# Mutating a minibinder against a Prevotellaceae DUF1871 protein

The target was a DUF1871 domain-containing protein from Prevotellaceae.

Target sequence: MKEFYKRINLILANWNPLSIPKNTAEVEYLHYIPIIISLCNSKKKLESYLIKISLEMGLPRNKRLLKEISRIVNDIIKESLEQK

Starting binder: SQSLEEQIAQVVKGQFDAYGIDDKDLENAVVSLIMKEAGKVGNITEEKMGKVLAKVLPKAQKLTDDPQIKEDLKTILGNKHFIRVIARLVVNN

Co-folded model of the target and the binder:
Amino acid sequence: MKEFYKRINLILANWNPLSIPKNTAEVEYLHYIPIIISLCNSKKKLESYLIKISLEMGLPRNKRLLKEISRIVNDIIKESLEQK
Amino acid sequence: SQSLEEQIAQVVKGQFDAYGIDDKDLENAVVSLIMKEAGKVGNITEEKMGKVLAKVLPKAQKLTDDPQIKEDLKTILGNKHFIRVIARLVVNN
């Protein structure tokens, strides 16, 4: 669980949707991780959640965002499968 | 090591890129306006940063004739996450 949590945080910090400095990015997105982990068994639910929080963060719903989220969803699901 | 202005510029650039705003002069002016208005306020908090950015918004909007960009600036500068991030950068520097 701690290892998986840390790997999810690395994915989110590297994505860095708010474009903040690296050290800040490593802590800014931590609070999303518990829900992300609970949704890892459904690609569709995880994608919907990441879209929702992205819009809350002020990102526009456009093709660029949706492509980024698709990549992030695939990375998170790949990581979740390696935990088993 | 990044200066405060460089950190704010990075965040503003990220928002402009996300919105597809291709206007570097406007982008730089927004950064300069944030630095100028935030510099007038001691002991920045999220609430005070919200007021700072509310003063920046109309000044930034005057620098473009594009109504879509004016609306995008309102969304960017009024977003709670953006406000909190900028406030945190100022407090930490």

All structures and binding outcomes here were computed, and none was checked by experiment.

## Variant 1: Y19F+R88Y

Our calculations indicated that Y19F+R88Y disfavored complex formation. In binder helix 1, Y19 had hydrogen-bonded to the target's G58 backbone and rested against G58 and P60. Phenylalanine, lacking the hydroxyl, kept only the P60 contact. In helix 5, R88 gave up a salt bridge to target E28, and its replacement leaned on T24. Binder D17 also lost its backbone hydrogen bond to target R64. Either mutation could have been responsible, and the starting design remained the incumbent.

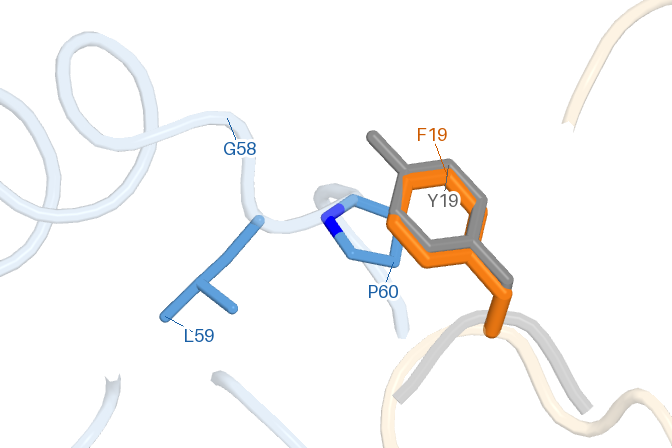
Y19F beside target G58, L59 and P60, with the old side chain gray, the new one orange and target residues blue. Dashes in these pictures mark polar contacts in a single prediction; the text counts only contacts that most of the models share.

## Variant 2: A18E

When A18E was introduced, the predicted complex was far weaker. A18, in binder helix 1, had hydrogen-bonded through its backbone to target N62, but the mutant could not be placed reliably on the target. A carboxylate may have been unwelcome beside the target's nonpolar L59 and P60, even with R64 nearby. The mutation was dropped.

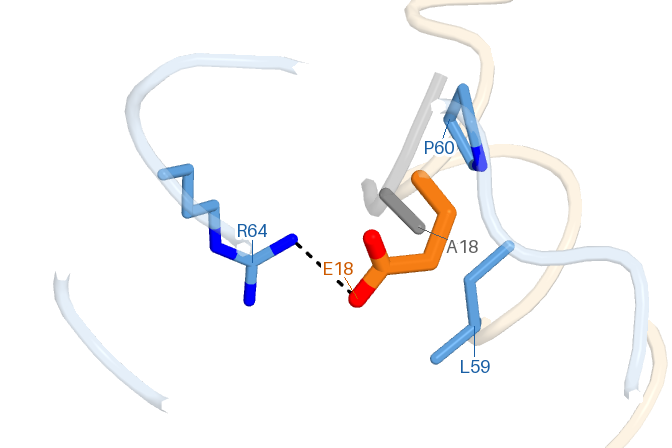
A18E near target L59, P60 and R64.

## Variant 3: R84T

With R84T in the binder, predicted affinity held about steady. The helix 5 arginine had formed a salt bridge with target E28, whereas the short threonine made no lasting contact. That bridge was apparently dispensable, perhaps because binder R88 also paired with E28. With nothing gained, the incumbent stayed.

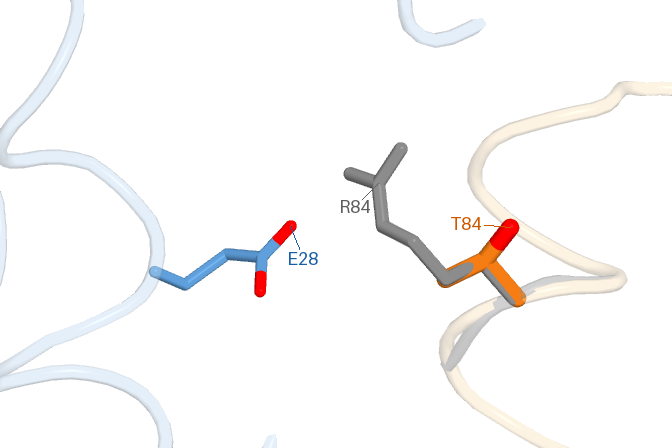
R84T and target E28.

## Variant 4: Q10H+D17E

The change was Q10H+D17E, and the binder's modelled hold became much looser. Both sites lay in helix 1, where Q10 had hydrogen-bonded to the backbone of target S19 and I20, and the D17 backbone to target R64. No dependable bound structure emerged. A rigid imidazole might struggle to copy the bonds of glutamine's flexible amide, but D17E could also have done the damage. Neither was kept.

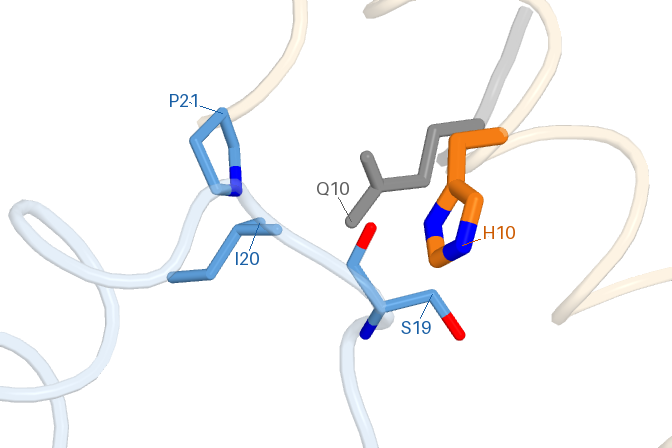
Q10H beside target S19, I20 and P21.

## Variant 5: V11A

V11A greatly weakened predicted binding. V11, in binder helix 1, had nestled against target I20, while alanine only grazed L18 and S19. Binder V85 picked up a contact with target L18, which did not compensate. Trimming the valine probably left a gap in the hydrophobic packing around I20, and the incumbent stood.

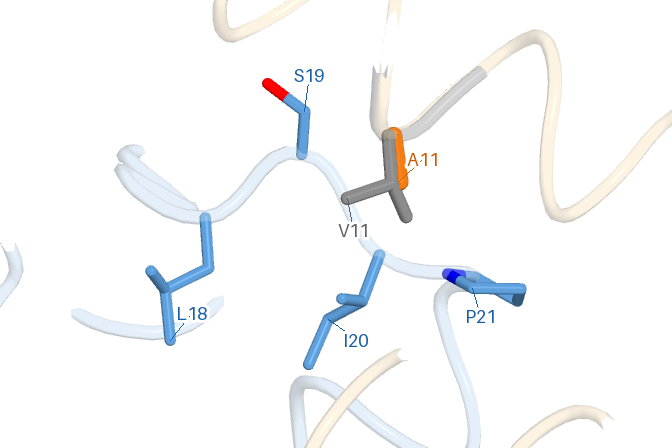
V11A next to target L18, S19, I20 and P21.

## Variant 6: T75N

The calculations indicated that T75N favored complex formation. Position 75 sat in binder helix 4, and neither threonine nor asparagine touched the target consistently, so the contacts did not explain the gain. An indirect effect on the nearby binder loop was possible. This variant became the incumbent.

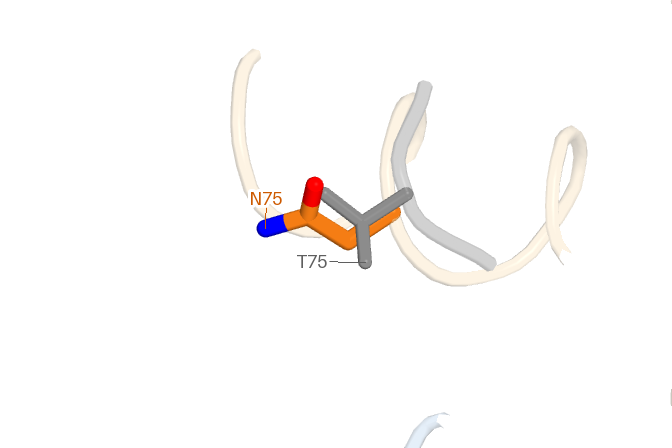
T75N, with no target residue near enough to be drawn.

## Variant 7: H81Y

Once H81Y was added, the modelled complex was tighter. In the incumbent, this helix 5 histidine had lain against target M57, and the tyrosine covered both E56 and M57. The larger ring plausibly buried more of that surface. Binder R84 lost its salt bridge to target E28, another sign that this pairing was optional. H81Y was carried forward with T75N.

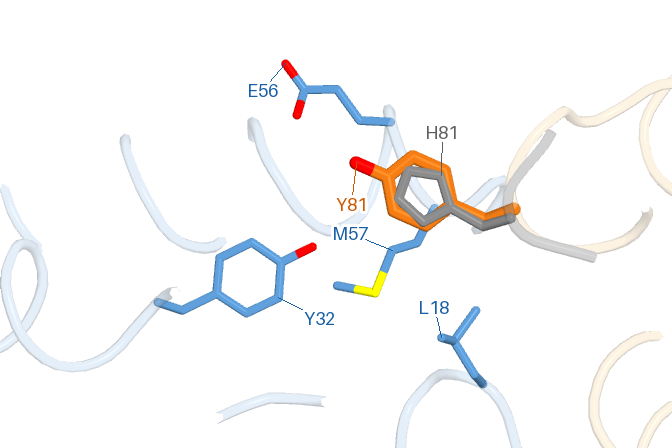
H81Y among target L18, Y32, E56 and M57.

## Variant 8: N79E

On modifying the binder with N79E, predicted affinity fell steeply. N79, in the binder loop before helix 5, had hydrogen-bonded to the backbone of target E56. The mutant's position on the target was too uncertain to read contacts from. A likely reason was that glutamate cannot donate a hydrogen bond to a backbone carbonyl, and it also brought negative charge toward E56. The incumbent kept N79.

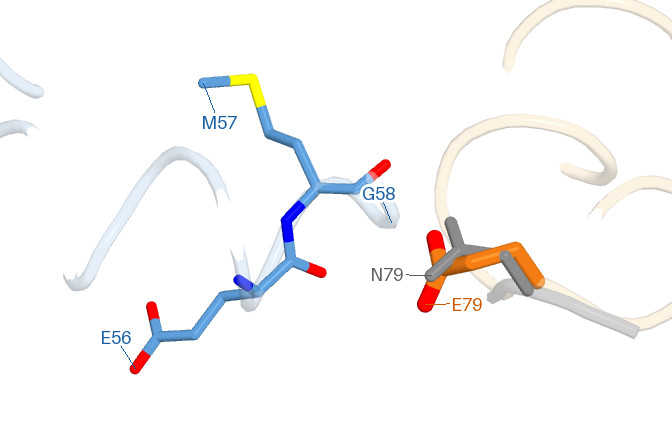
N79E facing target E56, M57 and G58.

## Variant 9: Q15M

After the change to Q15M, the computed hold was neither clearly tighter nor looser. Q15, in binder helix 1, had only brushed target P17, L18, G58 and L59. Methionine settled against L59, a reasonable hydrophobic match that seemingly added little. It was not adopted.

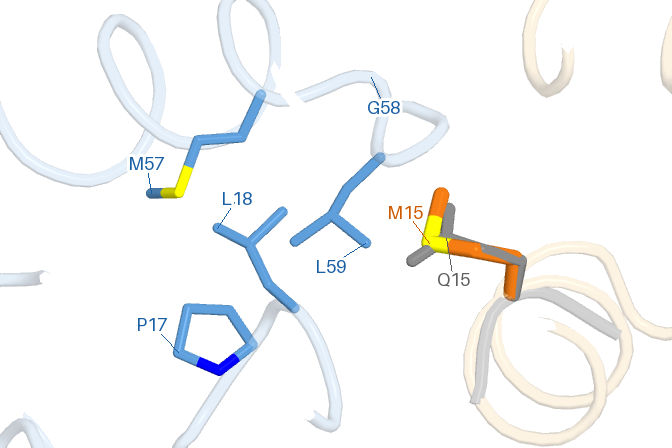
Q15M near target P17, L18, M57, G58 and L59.

## Variant 10: Y19E

Y19E severely weakened binding in the model. The binder's tyrosine had bonded to the target's G58 backbone and laid its ring against P60, and with glutamate no credible docking was found. Aromatic rings pair well with proline, and a carboxylate presumably replaced neither that surface nor the hydroxyl donor. Y19 stayed.

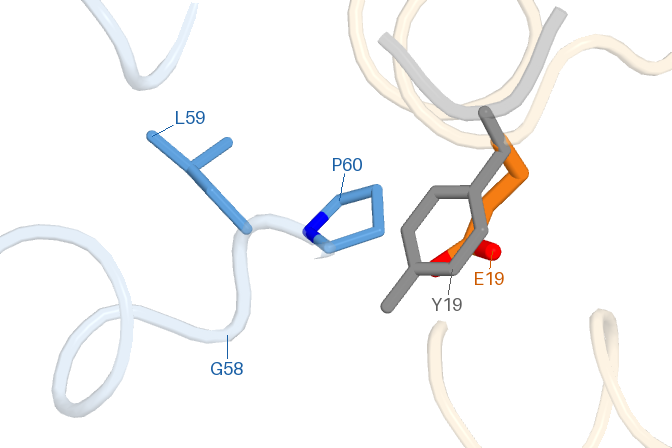
Y19E beside target G58, L59 and P60.

## Variant 11: A18L

By our calculations, A18L strongly disfavored the complex. The incumbent had a backbone hydrogen bond from binder A18 to target N62, while the mutant had no well-defined binding mode. Leucine could in principle make the same bond, so its branched side chain may have fitted badly near target L59 and P60. The incumbent was unchanged.

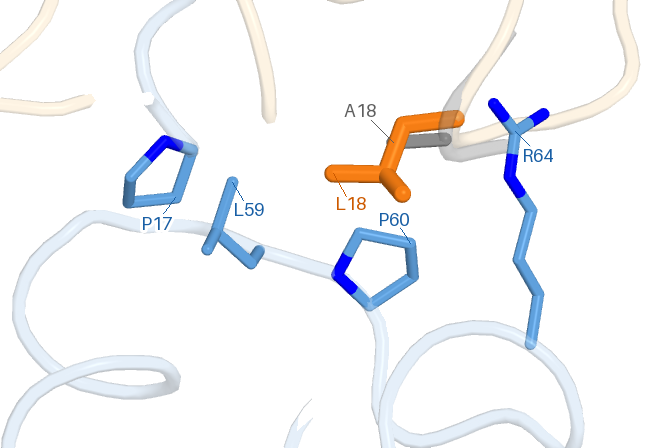
A18L near target P17, L59, P60 and R64.

## Variant 12: Y19L+V85L

When Y19L+V85L went in, the predicted complex was much weaker. Binder Y19 had engaged target G58 and P60, and V85 in helix 5 had sat against target I20. The double mutant could not be positioned with any certainty. Losing the ring and hydroxyl at 19 would fit the earlier results, but a larger residue at 85 might also have crowded I20. Both mutations were discarded.

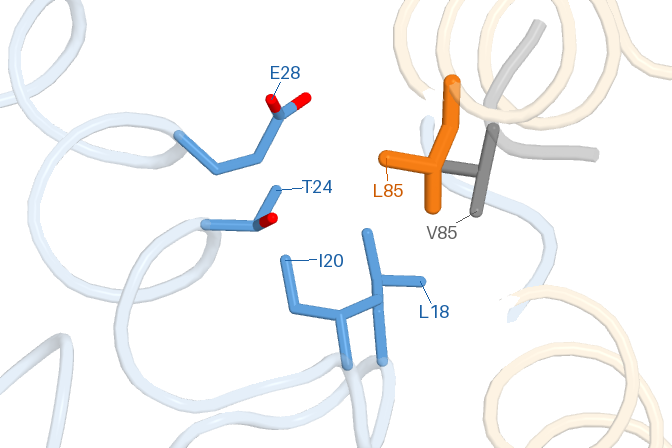
V85L beside target L18, I20, T24 and E28.

## Variant 13: N79Q

With the binder carrying N79Q, computed affinity fell sharply. Asparagine had bonded to the target's E56 backbone. Glutamine bonded to the backbone of E56 and M57 and lay against M57 and G58, while binder Y81 gained a contact with target L18. These richer contacts did not account for the loss, although the longer, floppier side chain may have been costly to hold in place. The incumbent remained.

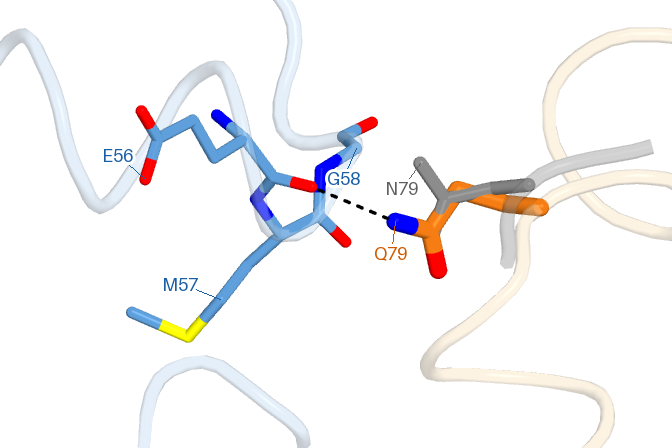
N79Q against target E56, M57 and G58.

## Variant 14: V11A

The change was V11A again, now alongside T75N+H81Y, and the predicted hold was far looser. The binder's valine contact with target I20 vanished, alanine merely skimmed S19, and binder V85 again reached target L18. The same result in a different background supported the inference that I20 needed nonpolar bulk opposite it. V11 was retained.

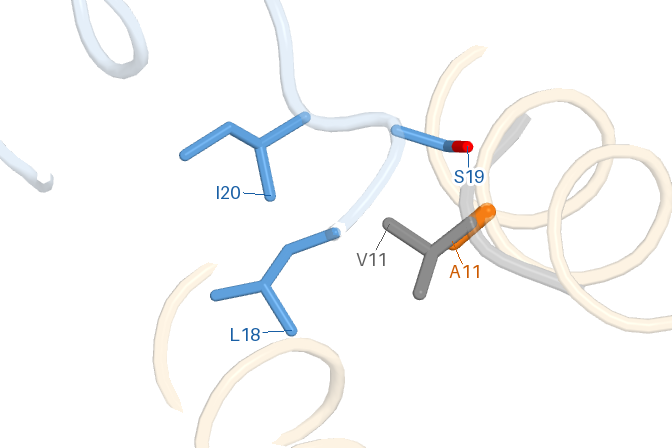
V11A next to target L18, S19 and I20.

## Variant 15: G14T

G14T weakened predicted binding by a wide margin. G14, in binder helix 1, had made only glancing contact with target S19, and the threonine version yielded no trustworthy complex. Glycine may have let the helix approach the target loop closely, leaving no room for a β-branched side chain. The mutation was not kept.

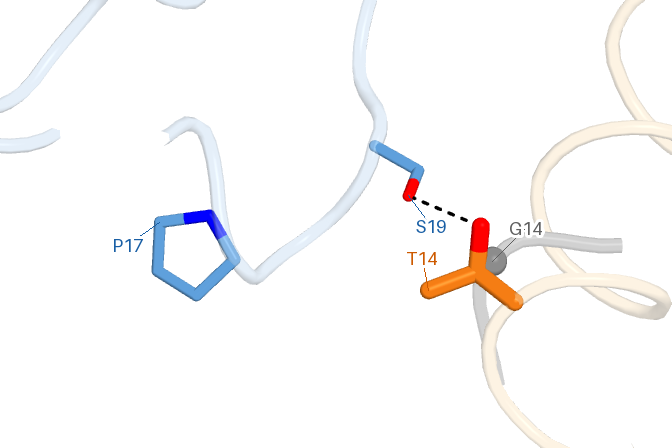
G14T near target P17 and S19.

## Variant 16: N79H+Y81R

Our calculations showed N79H+Y81R favoring complex formation. Where binder N79 had bonded to the target's E56 backbone, histidine bonded to the backbone of E56 and G58 and rested on M57 and G58. Binder Y81 had covered target E56 and M57. Arginine kept the M57 contact, reached L18, formed a salt bridge with E28 and hydrogen-bonded to Y32.

Arginine seemed suited to this mixed patch, with its aliphatic stem serving the nonpolar residues and its charged tip the polar ones. Neither mutation was tested alone, however, so the credit belonged to the pair, which entered the new incumbent.

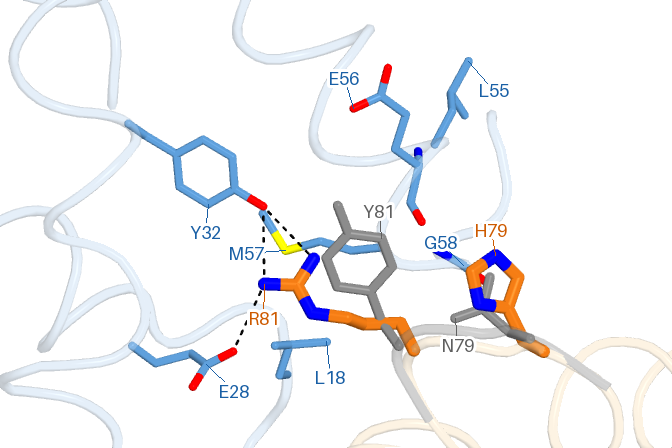
N79H+Y81R among target L18, E28, Y32, L55, E56, M57 and G58.

## Variant 17: A18M

When A18M was introduced, the predicted complex was essentially no different in strength. Binder M18 kept alanine's backbone bond to target N62 and stretched across L59, P60, R64, L65 and E68, while binder D17 regained its backbone bond to R64. Size alone therefore seemed a poor explanation for A18E and A18L. A flexible, unbranched, neutral chain may have fitted where they did not, though the background also differed. The incumbent kept alanine.

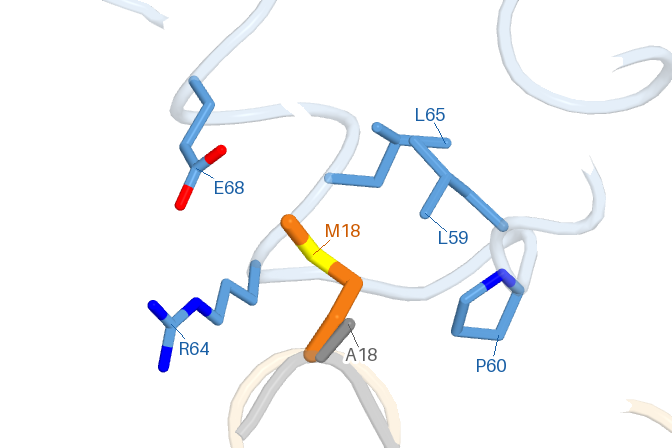
A18M against target L59, P60, R64, L65 and E68.

## The resulting design

The best design was variant 16, which differed from the start by T75N+N79H+H81R. It was predicted to bind far better than the starting binder, with a confidently modelled interface.

Final binder: SQSLEEQIAQVVKGQFDAYGIDDKDLENAVVSLIMKEAGKVGNITEEKMGKVLAKVLPKAQKLTDDPQIKEDLKNILGHKRFIRVIARLVVNN

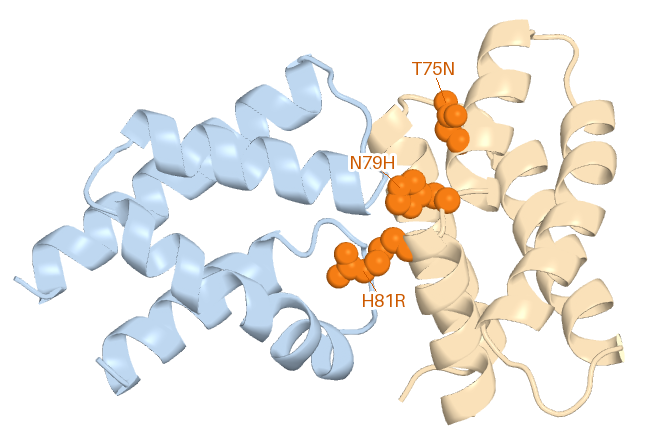
The whole final complex, with the target pale blue, the binder pale orange and side chains that differ from the start as orange spheres.

## What this target wants from a binder

Along the target's S19 to P21 loop, the predictions favored hydrophobic cover with backbone hydrogen bonding. Binder V11 and V85 met I20, Q7 and L89 met P21, and Q10 bonded to the loop backbone. V11 had the clearest support, since Q10 and V85 were changed only in pairs and Q7 and L89 were untested. Glycine at binder position 14 was strongly preferred to threonine.

Around target G58 to N62, the models favored tyrosine at binder position 19, with a ring for P60 and a hydroxyl for G58. At binder position 18, alanine sufficed and methionine was tolerated.

Near target E56, M57 and E28, the best predicted combination was a hydrogen-bonding histidine at binder position 79 with a long, cationic arginine at 81. Binder R88 also paired with E28, while R84 appeared expendable. N75 helped without a steady target contact.

The predictions argued against glutamate at binder positions 18, 19 and 79, leucine at 18, glutamine at 79 and alanine at 11. Extra contacts were no guarantee of better modelled binding, as Q15M, A18M and N79Q showed.